User: Here is the target, a tRNA adenine deaminase from Desulfobacterales: MQQHDRDEAFMGAALGQAEKALEAGEFPVGCVIAAHPEIVASGGRRASSGPAANEIDHAEITALKRLYESRYPGSRRELTMYVTMEPCLMCYGAALIAGIGRIVYAYEDVMGGGTACRLEVLAPLYKNAEIRIIPHVLREQSLALFCRFFSDPQNTYLQGTLLAEYTLCQK

This is the starting nanobody: QLQLVESGGGLVQAGGSLRLSCTASGSAYAMGWFRQGPGKEREFVAVIKRDGIRTYYVDSVKGRFTISRDNAKNTLYLQMNSLKSEDTAVYYCAAQLAYDRHKPAYWGKGTRVTVSS

A model of the two together, with the target as the first chain:
Amino acid sequence: MQQHDRDEAFMGAALGQAEKALEAGEFPVGCVIAAHPEIVASGGRRASSGPAANEIDHAEITALKRLYESRYPGSRRELTMYVTMEPCLMCYGAALIAGIGRIVYAYEDVMGGGTACRLEVLAPLYKNAEIRIIPHVLREQSLALFCRFFSDPQNTYLQGTLLAEYTLCQK
Amino acid sequence: QLQLVESGGGLVQAGGSLRLSCTASGSAYAMGWFRQGPGKEREFVAVIKRDGIRTYYVDSVKGRFTISRDNAKNTLYLQMNSLKSEDTAVYYCAAQLAYDRHKPAYWGKGTRVTVSS
């Protein structure tokens, strides 16, 4: 199986997590961490709304916590993180610190995406990181979920922001 | 509160060019252009990140429009070439502050572009 076909299959699984988040009224971000052919950990966005809402419980953070809980015995450099939206700087940093070798994302975050951060001007821990970023795998499928989210007036998270307007004005 | 003022709109014949400007009263992380044609919903045109390099365009303007910014002047630009009648619209500048991601985007009042045949 070609790498592209593997990336699409695993992104499909991340989209499944995003769909579950959307159906729960959450911001529809899903994440899986994989070493072909296995999914090692997965997560969906939690706490984007409600009295316990916070900006830390991103899908990537949940998946990374579960990766550590699994005590994955292999090299984390062989792992790919598949995420339905471009990681923010917090999650990109978490992936770098965890030693993830590859990030594949579906939908760009024009407001908060962190993957264009220039690592070469940072401290040695980040400057020397060898990480590959593959954008826009199954982008249209992820875009559709965000359009559903922002079009629903019951969903208030990030309404009216540049990201919401960018998303809705593409359909 | 961030204020955005667009300029550069006007009447132009099909095939012509215009350059729009948007001056912000302060720094913004991401800025973009949207437009609303007669009787139409507002649509996305282009967005540019603070680095001046990462850009995003709607398909109908790719290869014809170029977004750019001058961070020293807090100014956003849209170079519009090969204009078509369907580009006729009020063009709006929008901006997002980096540290206030829960707040709605800031909007200018718009500048009118009319493309005549």
């Amino acid at each position: 199986m070609q790498q592209h076909d593997r990336d699409e299959a695993f992104m499909g699984a991340a989209l499944g997590q995003a769909e579950k988040a959307l159906e729960a009224g959450e911001f529809p971000v899903g994440c899986v961490i994989a070493a072909h052919p296995e999914i090692v950990a997965s997560g969906g966005r939690r706490a984007s709304s409600g009295p316990a809402a916070n900006e830390i419980d991103h899908a990537e953070i949940t998946a990374l916590k579960r990766l550590y809980e699994s005590r994955y015995p292999g090299s984390r450099r062989e792992l790919t993180m598949y995420v339905t939206m471009e990681p923010c700087l917090m999650c990109y940093g978490a992936a770098l610190i965890a030693g993830i070798g590859r990030i594949v994302y579906a939908y760009e975050d024009v407001m908060g995406g962190g993957t264009a951060c220039r690592l070469e001007v940072l401290a040695p821990l980040y400057k020397n990181a060898e990480i590959r970023i593959i954008p826009h795998v199954l982008r249209e499928q992820s875009l559709a979920l965000f359009c559903r989210f922002f079009s629903d007036p019951q969903n208030t998270y990030l309404q009216g922001t540049l990201l919401a307007e960018y998303t809705l004005c593409q359909k | 509160q961030l204020q955005l003022v667009e300029s550069g709109g006007g009447l132009v014949q099909a095939g012509g060019s215009l350059r729009l400007s948007c001056t912000a009263s302060g720094s913004a992380y991401a800025m973009g252009w949207f437009r609303q044609g007669p009787g139409k919903e507002r649509e996305f045109v282009a967005v540019i990140k603070r680095d001046g390099i990462r850009t995003y365009y709607v398909d109908s303007v790719k290869g014809r429009f170029t977004i750019s910014r001058d961070n020293a002047k807090n100014t956003l630009y849209l170079q519009m070439n090969s204009l078509k009648s369907e580009d006729t619209a009020v063009y709006y500048c929008a901006a997002q502050l980096a540290y206030d991601r829960h707040k709605p985007a800031y909007w200018g009042k718009g500048t009118r572009v009319t493309v005549s045949s």

Where do they meet?

Reply: The site combines a target helix bearing L162, E165, Y166 and C169 with loops around E55, V110 and G160. The binder's framework residues F34, F44 and W107 cover the helix, and its R42 forms a salt bridge with target E165. CDR2 meets the V110 loop, while CDR3 runs past target G160 and reaches E55. Numbering is sequential along each chain, with no antibody scheme. All structures and binding effects here are model predictions, so experiments might show something different.

User: What does P104T do?

Reply: It is strongly disfavored by the calculation. Both proline and threonine at this CDR3 position rest against target G160, and binder Y29 gains contact with target M111, so the contacts don't explain the drop. Proline's rigid ring may help shape the loop.

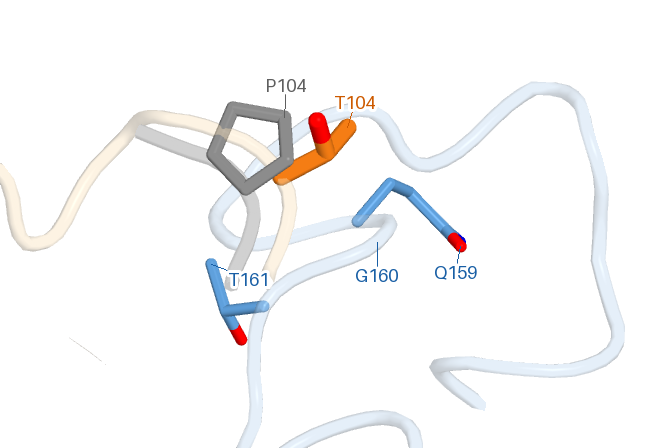
P104T beside target Q159, G160 and T161, with the old side chain gray, the new one orange and target residues blue. The close-ups each come from a single predicted structure, whose polar contacts are dashed; the text goes by what most predictions agree on, which may be fewer bonds.

User: What about Y29R with Q96Y?

Reply: Predicted affinity is far lower. In the baseline, CDR1's Y29 only grazes target V110 and M111, while CDR3's Q96 lies against M111 and L162 and hydrogen-bonds to the L162 backbone. The variant cannot be placed reliably, and neither change can be blamed alone.

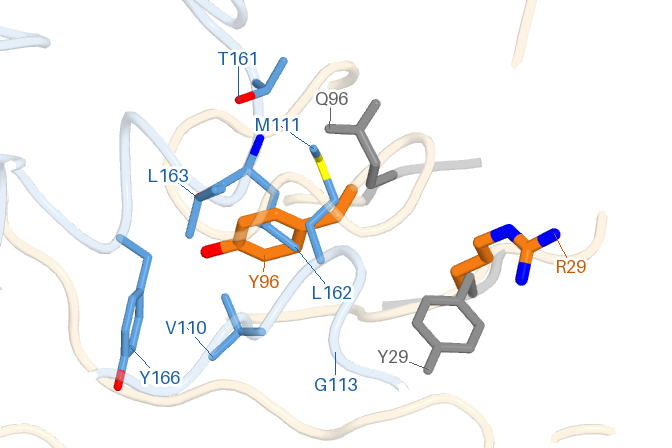
Q96Y and Y29R laid onto the baseline's pose, near target V110, M111 and L162.

User: And A30W with K49M?

Reply: This pair ranks far lower. Binder A30 lightly touches target V110 and L162, and K49 in CDR2 leans on V110. The variant's position is uncertain; tryptophan may be too bulky here, though losing the lysine could also matter.

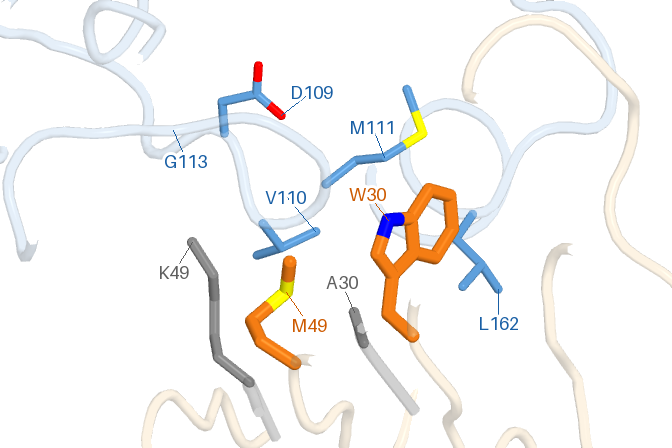
K49M and A30W near target D109, V110, M111 and L162.

User: How does V47Y fare?

Reply: It is expected to hurt. At the start of CDR2, valine just brushes target Y166, whereas tyrosine reaches V110, M111 and L162 and hydrogen-bonds to the V110 backbone. Binder Y29 and A30 gain contact with target M111, but binder Y56 loses E108. The larger ring may disturb its neighbors' fit.

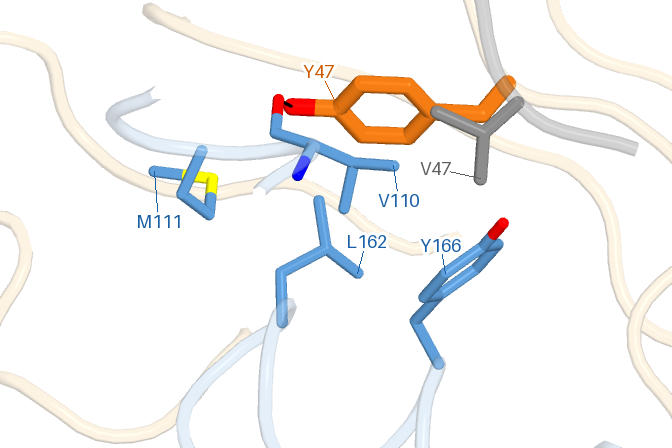
V47Y among target V110, M111, L162 and Y166.

User: What happens with L97S?

Reply: It is predicted to strengthen binding and becomes the baseline. Neither side chain at this CDR3 position holds a steady contact with the target, but binder Y29 now settles against target M111 and hydrogen-bonds to its backbone. The effect is probably indirect, perhaps through a small polar residue letting the loops sit differently.

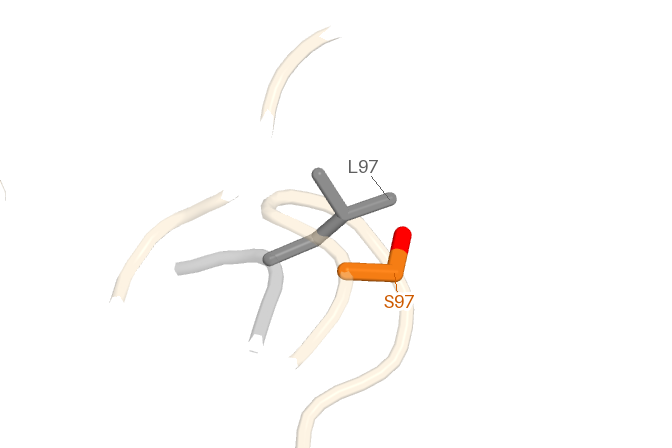
L97S, with no target residue near enough to draw.

User: How about A30R?

Reply: The calculation strongly disfavors it. Where alanine skims target V110 and L162, arginine contacts M111 and bonds to its backbone. Binder Y29 loses those same interactions, and binder R42 loses contact with target C169. Arginine appears to displace a neighbor from the site.

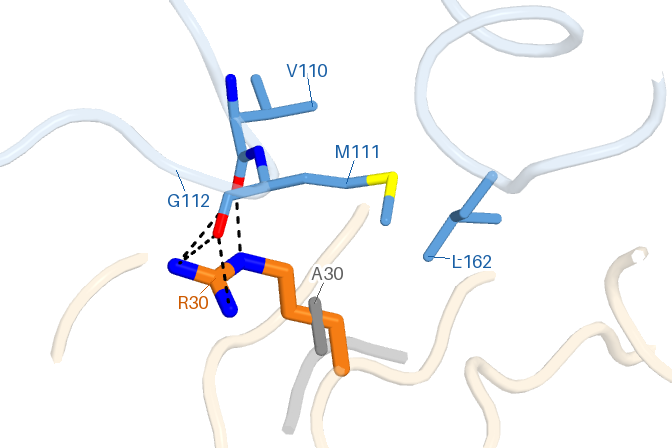
A30R near target V110, M111, G112 and L162.

User: What do Y56R and R101K do together?

Reply: Predicted affinity is about the same, so the baseline stays. At the end of CDR2, Y56 touches target E108 and V110. Arginine instead forms a salt bridge with E108 and a hydrogen bond with Y166, but lies near the target's positive R139. In CDR3, K101 pairs with target E55, where the baseline's R101 has only glancing contacts. Gains and costs may cancel.

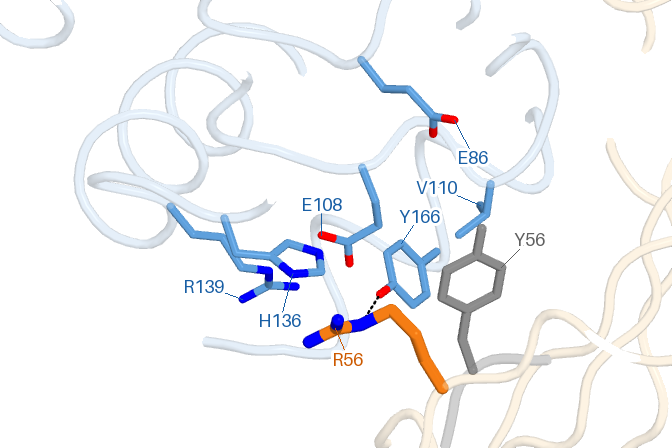
Y56R near target E108, V110, R139 and Y166.

User: And K103I?

Reply: It ranks about level with the baseline and is not kept. Lysine and isoleucine both scarcely reach target T161, suggesting this CDR3 side chain contributes little to the interface.

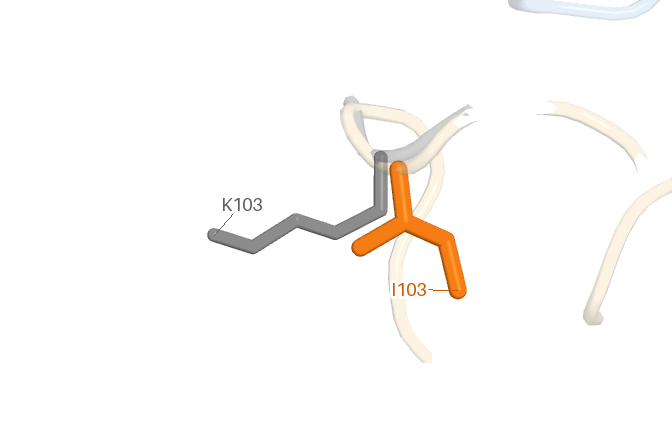
K103I, with no target residue close enough to show.

User: What about Y56G with A105I?

Reply: They are predicted to weaken binding greatly, and no dependable pose emerges. In the baseline, CDR3's A105 makes a backbone-to-backbone hydrogen bond with target G160 and nestles against T161 and L162. Branched isoleucine may crowd that close approach, while glycine removes the ring that covers target E108 and V110. Either could be responsible.

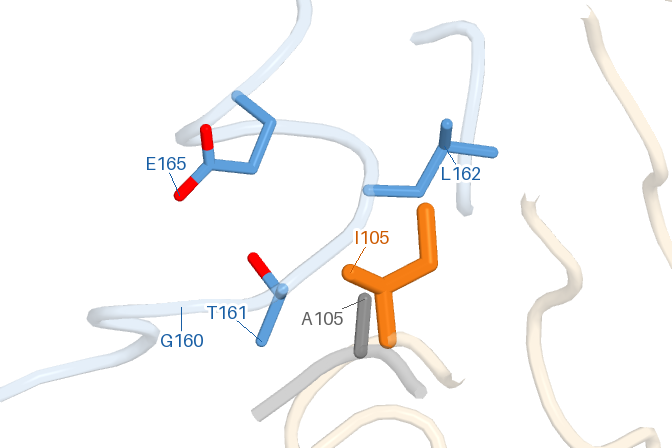
A105I beside target G160, T161, L162 and E165.

User: How does P104L compare?

Reply: It ranks lower. Leucine keeps proline's contact with target G160, though binder R42 loses its contact with target C169. As with threonine, touching G160 seems insufficient, which fits a role for proline in restraining the backbone.

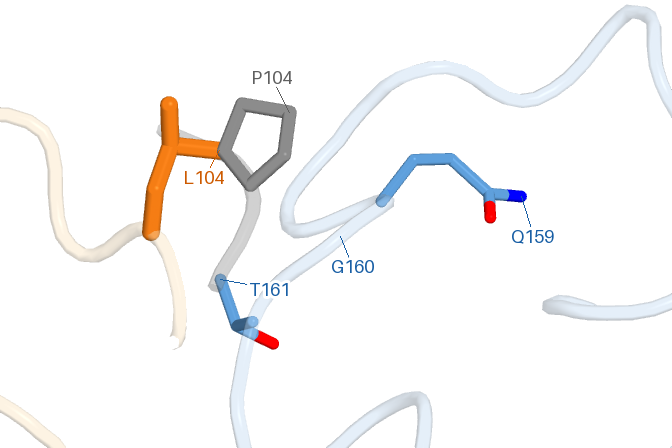
P104L beside target Q159, G160 and T161.

User: What happens with R54F and Q96H?

Reply: The pair is expected to hurt considerably. In CDR2, position 54 trades contact with target A116 for a faint touch on V110. Histidine lies against target M111 and L162 but lacks glutamine's bond to the L162 backbone. Binder Y29 and F44 also lose their hydrogen bonds to target M111 and C169, respectively. The disturbance looks widespread and cannot be assigned to one change.

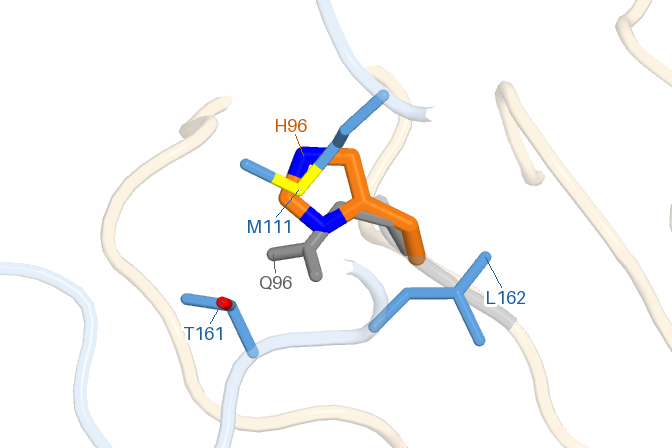
Q96H near target M111, T161 and L162.

User: And A105H?

Reply: Predicted affinity is much lower. Alanine's fit against target G160, T161 and L162 gives way to an uncertain placement. This single change shows that the position is sensitive in the model, probably because the backbone pairing leaves no room for a ring.

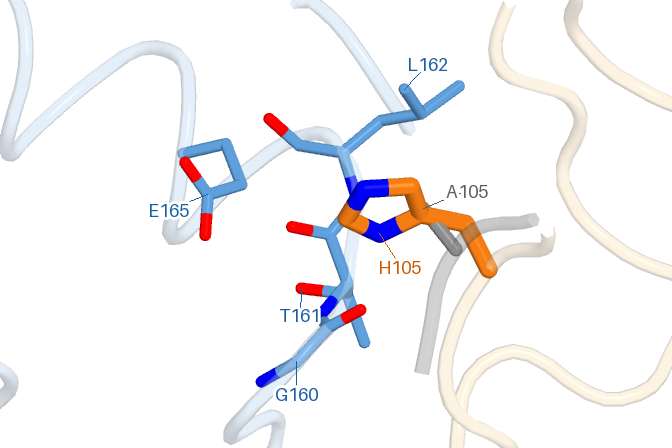
A105H beside target G160, T161, L162 and E165.

User: What about K103I with A105R?

Reply: This variant is heavily disfavored by the calculation, with no trustworthy pose from which to read new contacts. K103I alone makes little difference, so the likely cause is long, charged arginine replacing the alanine tucked against target G160 and L162.

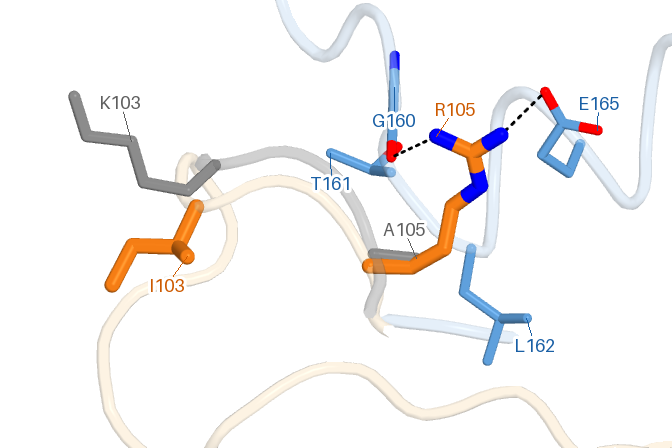
A105R and K103I with target G160, T161, L162 and E165.

User: How do Y29L and R54V fare?

Reply: They rank higher and join L97S in the baseline. Leucine gives up tyrosine's contacts with target M111, valine only brushes target A116 where arginine rested on it, and binder Q96 loses its bond to target L162. However, binder V47 now meets target V110 and Y166, and binder K49 hydrogen-bonds to the backbone of target D109. CDR2 may be seating better, though this variant doesn't separate the changes.

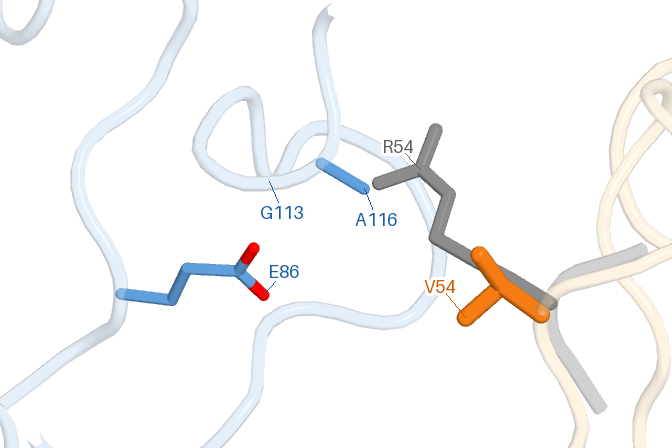
R54V near target E86, G113 and A116.

User: What does V54R do?

Reply: It is predicted to weaken binding, so valine stays. Arginine restores fuller contact with target A116 and adds a salt bridge to E86, while binder Q96 regains its bond to target L162. These gains don't explain the result; confining and desolvating a flexible, charged side chain may cost more than they return. With L29 present, the calculation favors valine over arginine here.

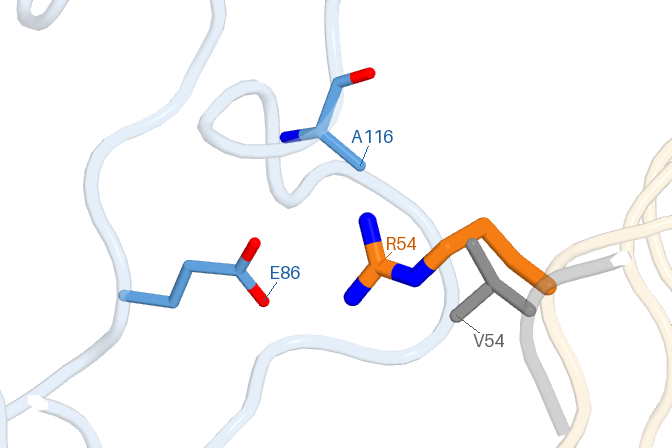
V54R near target E86 and A116.

User: Which design ranks highest overall?

Reply: The one carrying Y29L, R54V and L97S, which ranks far above the start and has a confidently predicted interface: QLQLVESGGGLVQAGGSLRLSCTASGSALAMGWFRQGPGKEREFVAVIKRDGIVTYYVDSVKGRFTISRDNAKNTLYLQMNSLKSEDTAVYYCAAQSAYDRHKPAYWGKGTRVTVSS

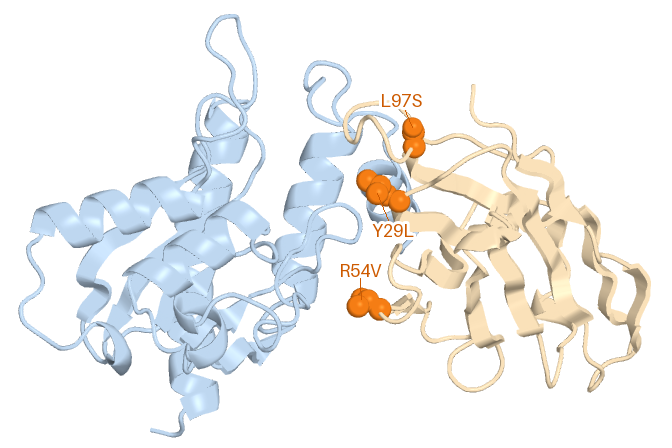
The whole final complex, with the target pale blue, the binder pale orange and the side chains that differ from the start as orange spheres.

User: What does this target want from a binder?

Reply: The predictions favor a design that covers the target helix with aromatic F34, F44 and W107, flanked by binder R42 and E41 pairing with target E165 and K171. No variant tests those binder positions.

Around target V110, they favor compact V47 over tyrosine and small A30 over arginine, alongside the binder's K49 and Y56. Nearby, valine outranks arginine at binder position 54.

In CDR3, they favor small A105 for backbone pairing with target G160, rigid P104 beside it, and serine over leucine at 97. Binder Q96 stays against target M111 and L162, although its replacements appear only in pairs, and binder R101 and H102 offer charged or polar partners to target E55.

The predictions argue against bulk at binder positions 30, 47 and 105, against replacing P104, and against judging a change only by the hydrogen bonds or salt bridges it adds.